The target is a winged helix-turn-helix domain-containing protein from Collimonas humicola.

Target sequence: MRRLFQRNRPAASKSLERYGNWVFDRPSSGISVEQDGDKQRFELTEREFRLALALFRKPGQAVSRAYLMKSMGHDGELTTRALDSQIYRLRAKLGLYAARGLRLQTVYGQGYRLETSDDSI

Starting minibinder: MLSEEEKEKVIKRLDPLFEKMLNSIENYLRTGDEGYKLFFDGYLDEMQAIAKRNGFDFDEYFKKVIEYFDRRIDEVEEELKKQQ

Here is the predicted structure of the unmutated complex.
Amino acid sequence: MRRLFQRNRPAASKSLERYGNWVFDRPSSGISVEQDGDKQRFELTEREFRLALALFRKPGQAVSRAYLMKSMGHDGELTTRALDSQIYRLRAKLGLYAARGLRLQTVYGQGYRLETSDDSI
Amino acid sequence: MLSEEEKEKVIKRLDPLFEKMLNSIENYLRTGDEGYKLFFDGYLDEMQAIAKRNGFDFDEYFKKVIEYFDRRIDEVEEELKKQQ
């Protein structure tokens, strides 16, 4: 049975963070996922990486746009609409529309939430 | 596995929804009306449902259109910069 989203995060590792079958490599700003024997790696900009990581660290929780903008760091001049376009591009790039069991959803009035589309028991 | 003919039939159903989805995000970027973000999500959900019902790999569709998707967003963002 495939675990699409897990609560077991790596301890304070500075090089890798794991969320289910997703691996975040902070030195390279790289993300990989293994699904059905197929491994895919995504090369991200630093901004894209920080945005994705902020969402993956708060599974099932509505994450405000303000929090996401802060997580992207030195680009604090980003407008709300520019953040939202970055979210839509990230969703498409990582397939966060349930293709890999994760869905990034708009939470009207609050921000965004990364949800599992499968129920792993 | 779907034949090429079967895949083409699914793509013909997805293309108009994809355009509506793009229009929704473009309208959001132009107006700031958050309602368009919900329209985007609705079209995306419908596309995924169509793909799932037909055994079509939705990831395959999006990989083919991702550059066009990004270009459409780039064009609106360029347009908005020129209006300042």

Every structure and effect below is a computed prediction, with no experimental confirmation.

Q: Binder Ile25, in helix 1, packs on target Tyr88, and binder Ile66, in helix 3, on target Ala92. Does I25F/I66R raise, lower or preserve predicted binding?

A: It raises it, and this mutant becomes the running best. Phe25 spreads across target Asp84, Ser85 and Tyr88, while Arg66 lies against target Lys93 despite their like charges. Binder Asp70 loses its salt bridge to target Arg89. The larger side chains may cover more surface, but neither can be credited alone.

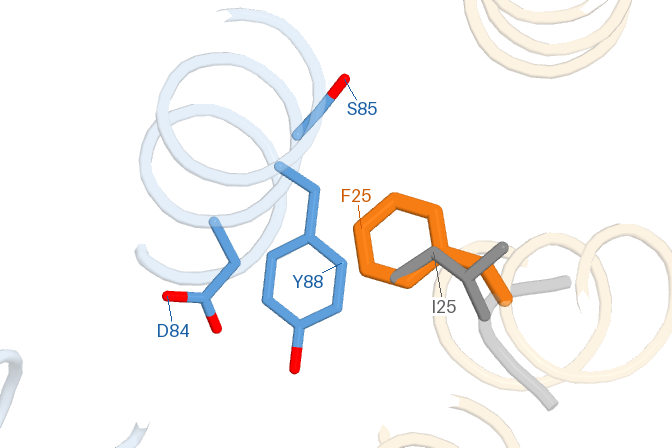
I25F with target Asp84, Ser85 and Tyr88, showing the old side chain in gray, the new one in orange and target residues in blue. Only one of the repeated predictions is pictured each time, with dashes for its possible hydrogen bonds; some don't hold up in repeat predictions, and the text doesn't count them.

Q: Binder Glu34, in helix 2, forms a salt bridge with target Arg65 but also sits near the negative target Asp84. How does E34Q affect the computed favourability of binding?

A: It goes down. Gln34 finds no lasting contact. The amide is similar in size but uncharged, so the attraction to Arg65 probably outweighed any repulsion from Asp84.

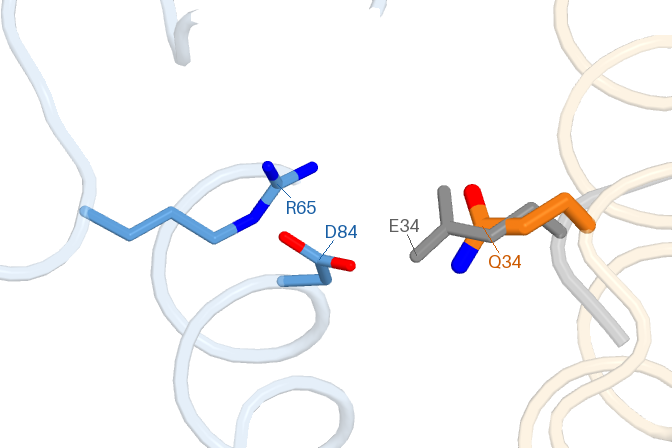
E34Q with target Arg65 and Asp84.

Q: Binder Phe25 covers target Asp84, Ser85 and Tyr88, and binder Gln48, in helix 2, hydrogen-bonds to the backbone of target Tyr97. Is F25I/Q48V neutral for predicted binding?

A: Yes, roughly, so the running best stands. Ile25 touches only Tyr88, and Val48 rests on Tyr97 without the hydrogen bond. New contacts elsewhere, including a hydrogen bond from binder Tyr28 to target Arg65, may compensate. The two substitutions could also mask each other.

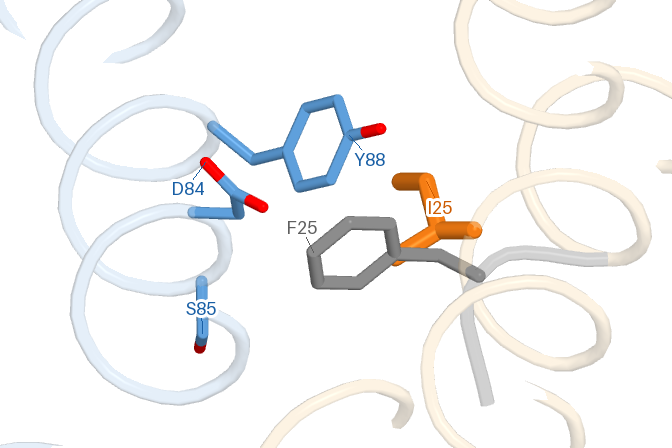
F25I with target Asp84, Ser85 and Tyr88.

Q: Binder Asp45, in helix 2, forms a salt bridge with target Arg103. Does the D45N mutant gain or lose predicted affinity?

A: Neither to any clear degree, and Asp45 stays. Asn45 has no persistent contact, so the bridge seems to add little, as often happens when water competes for the charges.

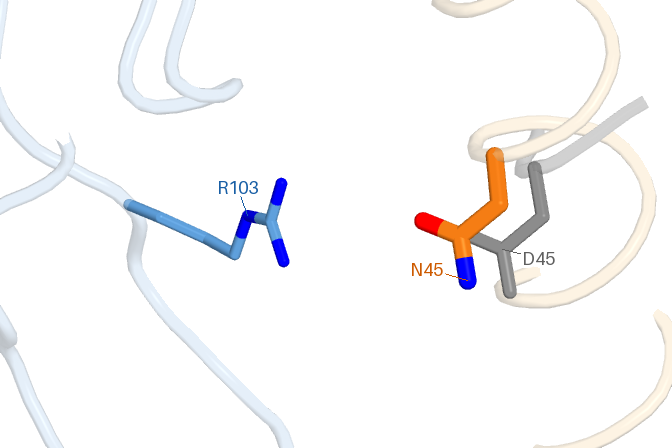
D45N with target Arg103.

Q: Binder Lys37, in helix 2, pairs with target Asp84, packs on target Tyr88 and lies near the positive target Arg65. Binder Lys63, in helix 3, is near the likewise positive target Arg100. Would you keep K37M/K63H or drop it?

A: Drop it; predicted binding suffers. Met37 shifts to target Thr106, and His63 has no regular partner. Both like-charge encounters disappear, but so does the Asp84 salt bridge. That loss is a plausible cause, though the pair leaves the blame uncertain.

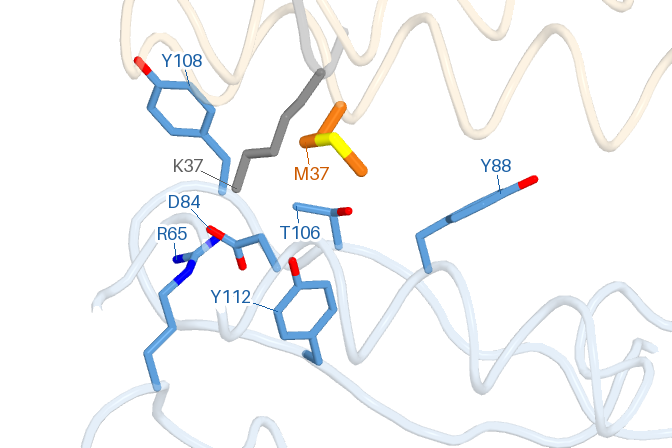
K37M with target Arg65, Asp84, Tyr88, Thr106, Tyr108 and Tyr112.

Q: The running best still has Lys37 paired with target Asp84 and resting on target Tyr88. Going by the prediction, would I regret ordering K37F?

A: Probably; modelled binding gets worse. Phe37 packs on target Asp84, Thr106 and Tyr112, but its ring cannot balance the aspartate's charge. Both hydrophobic replacements give up the salt bridge and the Tyr88 contact, suggesting that lysine's long chain and positive tip suit this site.

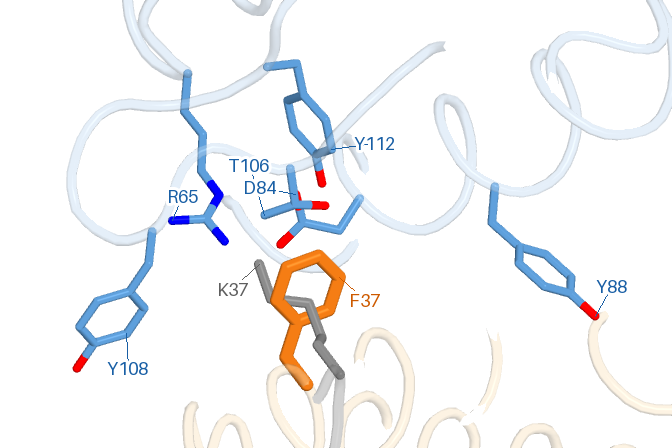
K37F with target Arg65, Asp84, Tyr88, Thr106, Tyr108 and Tyr112.

Q: Binder Phe62, in helix 3, sits against target Ala92 and Tyr97. Does F62H raise, lower or preserve predicted binding?

A: It about preserves it, and Phe62 is retained. His62 keeps both contacts and adds packing and a hydrogen bond with target Tyr88, while binder Phe25 loses touch with that tyrosine. A more polar flat ring can apparently fill the same space.

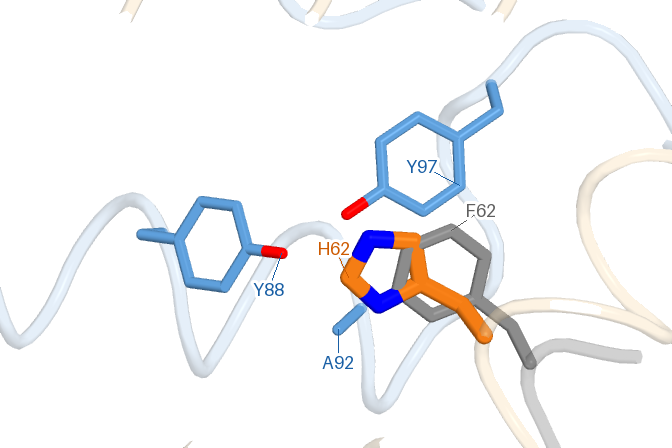
F62H with target Tyr88, Ala92 and Tyr97.

Q: Binder Leu29, in helix 1, packs on target Arg81 and hydrogen-bonds to it through its own backbone. What does L29A do to the computed favourability of binding?

A: It goes down. Ala29 only grazes Arg81. Leucine probably supports the hydrocarbon stretch of the arginine and holds it near the binder's backbone, which a methyl group is too short to do.

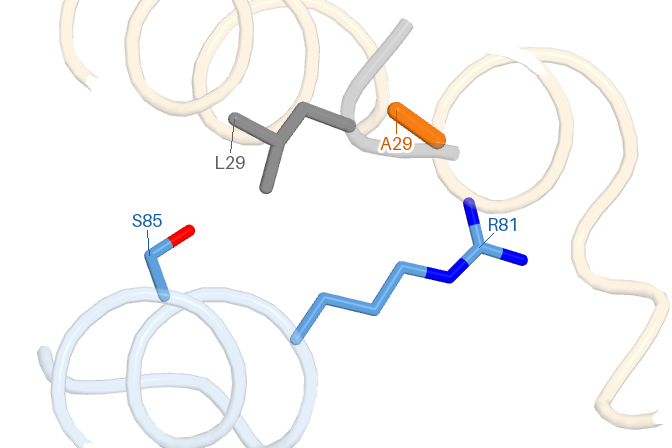
L29A with target Arg81 and Ser85.

Q: Binder Phe25 lies over target Asp84, Ser85 and Tyr88, while binder Leu44, in helix 2, just brushes target Arg91. Is F25Q/L44E neutral for predicted binding?

A: No, it is predicted to be very detrimental. The mutant has no reliable modelled position on the target, so its contacts cannot be read. Making two hydrophobic side chains polar could disrupt the interface or the binder's own packing, and either substitution might be responsible.

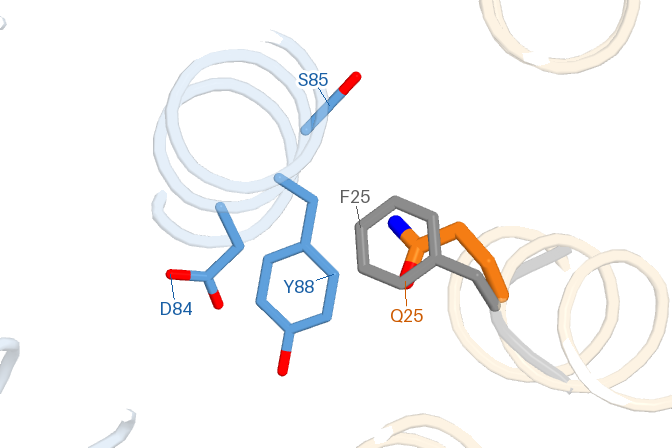
F25Q, laid onto the earlier design's pose, with target Asp84, Ser85 and Tyr88.

Q: Binder Asp70, in helix 3, makes only glancing contact with target Arg89. Does the D70N mutant gain or lose predicted affinity?

A: It gains predicted affinity and becomes the running best. Asn70 touches Arg89 just as lightly, so the contacts do not explain the gain. The charge was no longer in a salt bridge, which may be why it could be spared.

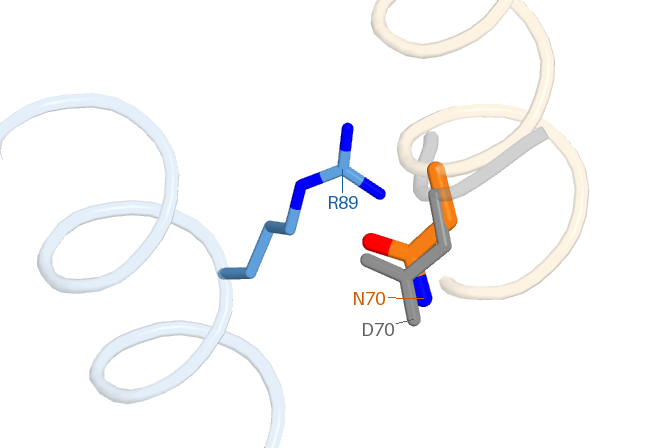
D70N with target Arg89.

Q: Binder Met47, in helix 2, has no consistent contact with the target. Would you keep M47Q or drop it?

A: Keep it; predicted binding improves, making this the running best. Gln47 also stays clear of the target. Any effect is presumably indirect, and the contacts offer no explanation.

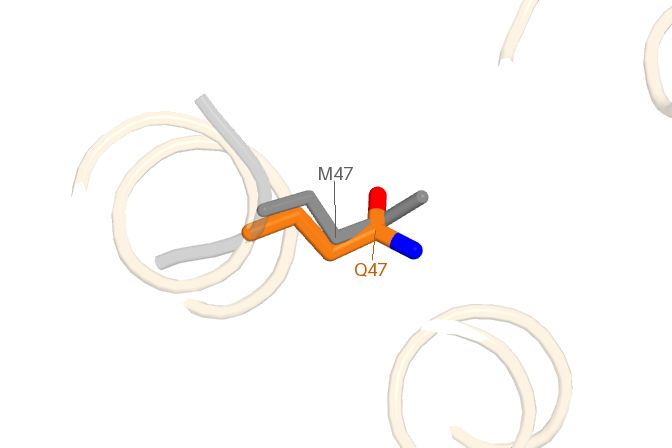
M47Q, with no target residue close enough to be drawn.

Q: In helix 3, binder Phe58 packs on target Tyr97, and binder Asp74 forms a salt bridge with target Arg89. Going by the prediction, would I regret ordering F58Y/D74E?

A: Very likely; modelled binding gets much worse. Tyr58 and Glu74 keep the same interactions, and binder Asn70 even gains packing on Arg89, so the contacts leave the drop unexplained. The added hydroxyl or the longer acid may fit poorly, but this mutant cannot separate them.

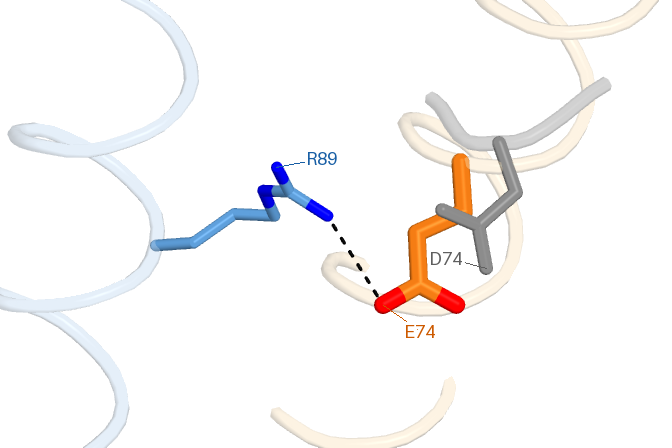
D74E with target Arg89.

Q: Binder Gln48 rests on target Tyr97 and hydrogen-bonds to its backbone. Does Q48E raise, lower or preserve predicted binding?

A: It lowers it sharply. Glu48 leaves Tyr97 for a salt bridge with target Arg103 and a hydrogen bond to the backbone of target Ala98. Binder Asp59 also loses its hold on target Tyr97 and Ala99. The new charge seems to disturb the fit along this target loop, whereas neutral Val48 stayed on Tyr97 in a mutant that was tolerated.

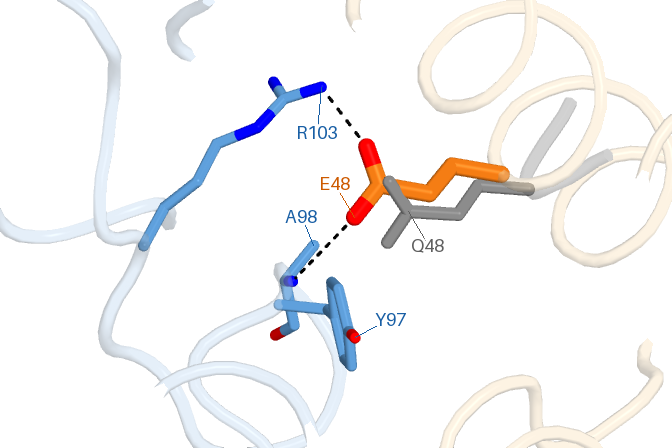
Q48E with target Tyr97, Ala98 and Arg103.

Q: Binder Phe62 spans target Ala92 and Tyr97. How does F62M affect the computed favourability of binding?

A: It goes down. Met62 keeps Tyr97 but no longer reaches Ala92. Since histidine held both and was tolerated, ring shape probably matters more here than hydrophobicity alone.

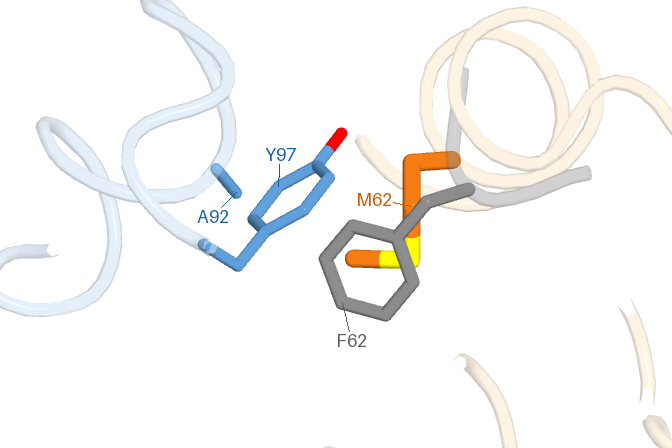
F62M with target Ala92 and Tyr97.

Q: Binder Lys52, in helix 2, skims target Ser120 and Ile121, and binder Phe69, in helix 3, packs on target Tyr88 and Arg89. Is K52R/F69D neutral for predicted binding?

A: No, it is predicted to be strongly detrimental. Arg52 has no stable contact. Asp69 packs on and hydrogen-bonds to Tyr88 but loses Arg89, and binder Asp41 loses its bonds to target Tyr88 and Arg91. Replacing a large ring with a small acid is the likelier cause, though it is not isolated here.

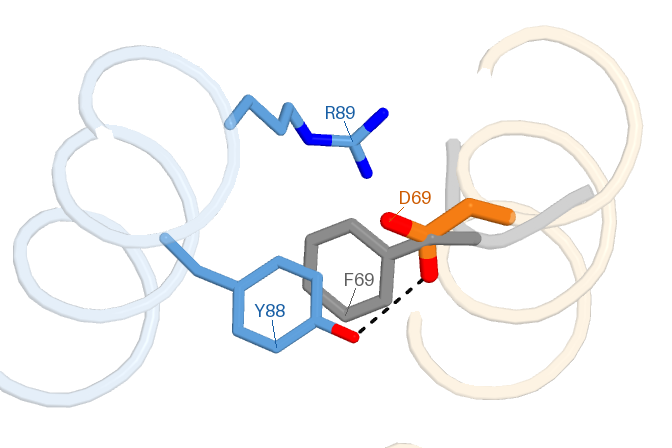
F69D with target Tyr88 and Arg89.

Q: Binder Phe69 remains against target Tyr88 and Arg89 in the running best. Does the F69M mutant gain or lose predicted affinity?

A: It loses a great deal of predicted affinity. Met69 packs on target Ala92 instead of either former partner. Neither an acid nor a flexible hydrophobic chain reproduces the original packing, suggesting that this site needs a broad aromatic face.

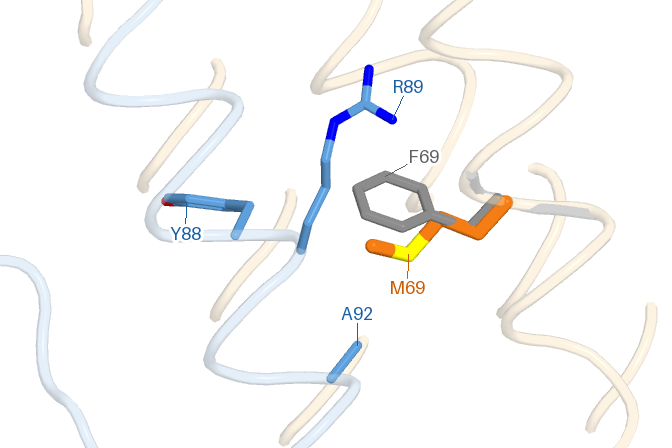
F69M with target Tyr88, Arg89 and Ala92.

The best design overall carries I25F/M47Q/I66R/D70N and is predicted to bind far better than the start.

Final sequence: MLSEEEKEKVIKRLDPLFEKMLNSFENYLRTGDEGYKLFFDGYLDEQQAIAKRNGFDFDEYFKKVREYFNRRIDEVEEELKKQQ

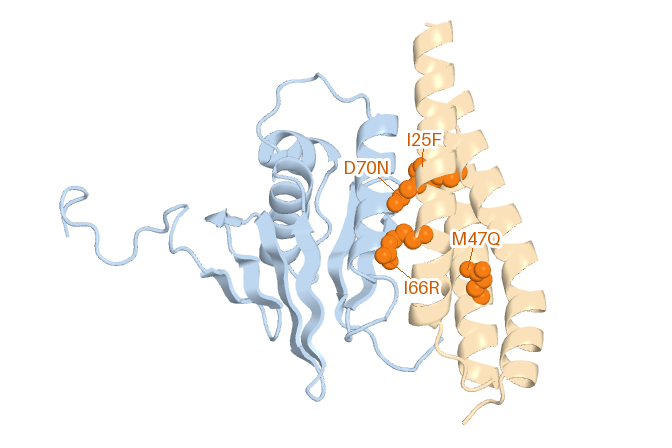
The whole final complex, with the target in pale blue, the binder in pale orange and the side chains that differ from the start as orange spheres.

The predictions favor a binder that packs closely around target Tyr88, Ala92 and Tyr97. They call for phenylalanine at binder position 69, a ring at 62 (phenylalanine or histidine), and leucine at 29 against target Arg81. Hydrophobic side chains at binder positions 25 and 44 and a neutral one at 48 also appear to suit this surface.

Among the charges, the predictions favor binder Glu34 facing target Arg65 and binder Lys37 facing target Asp84, while binder Asp45 seems dispensable. Binder Asn70 and Gln47 are favored for reasons the contacts do not reveal, and binder Arg66 is supported only as part of a pair.

The predictions argue against methionine in place of the rings at binder positions 62 and 69, shortening 29, removing the charge at 34 or 37, and placing an acid at 48. They also disfavor the combinations F25Q/L44E and F58Y/D74E. A new salt bridge or hydrogen bond is not expected to help if it costs the packing already in place.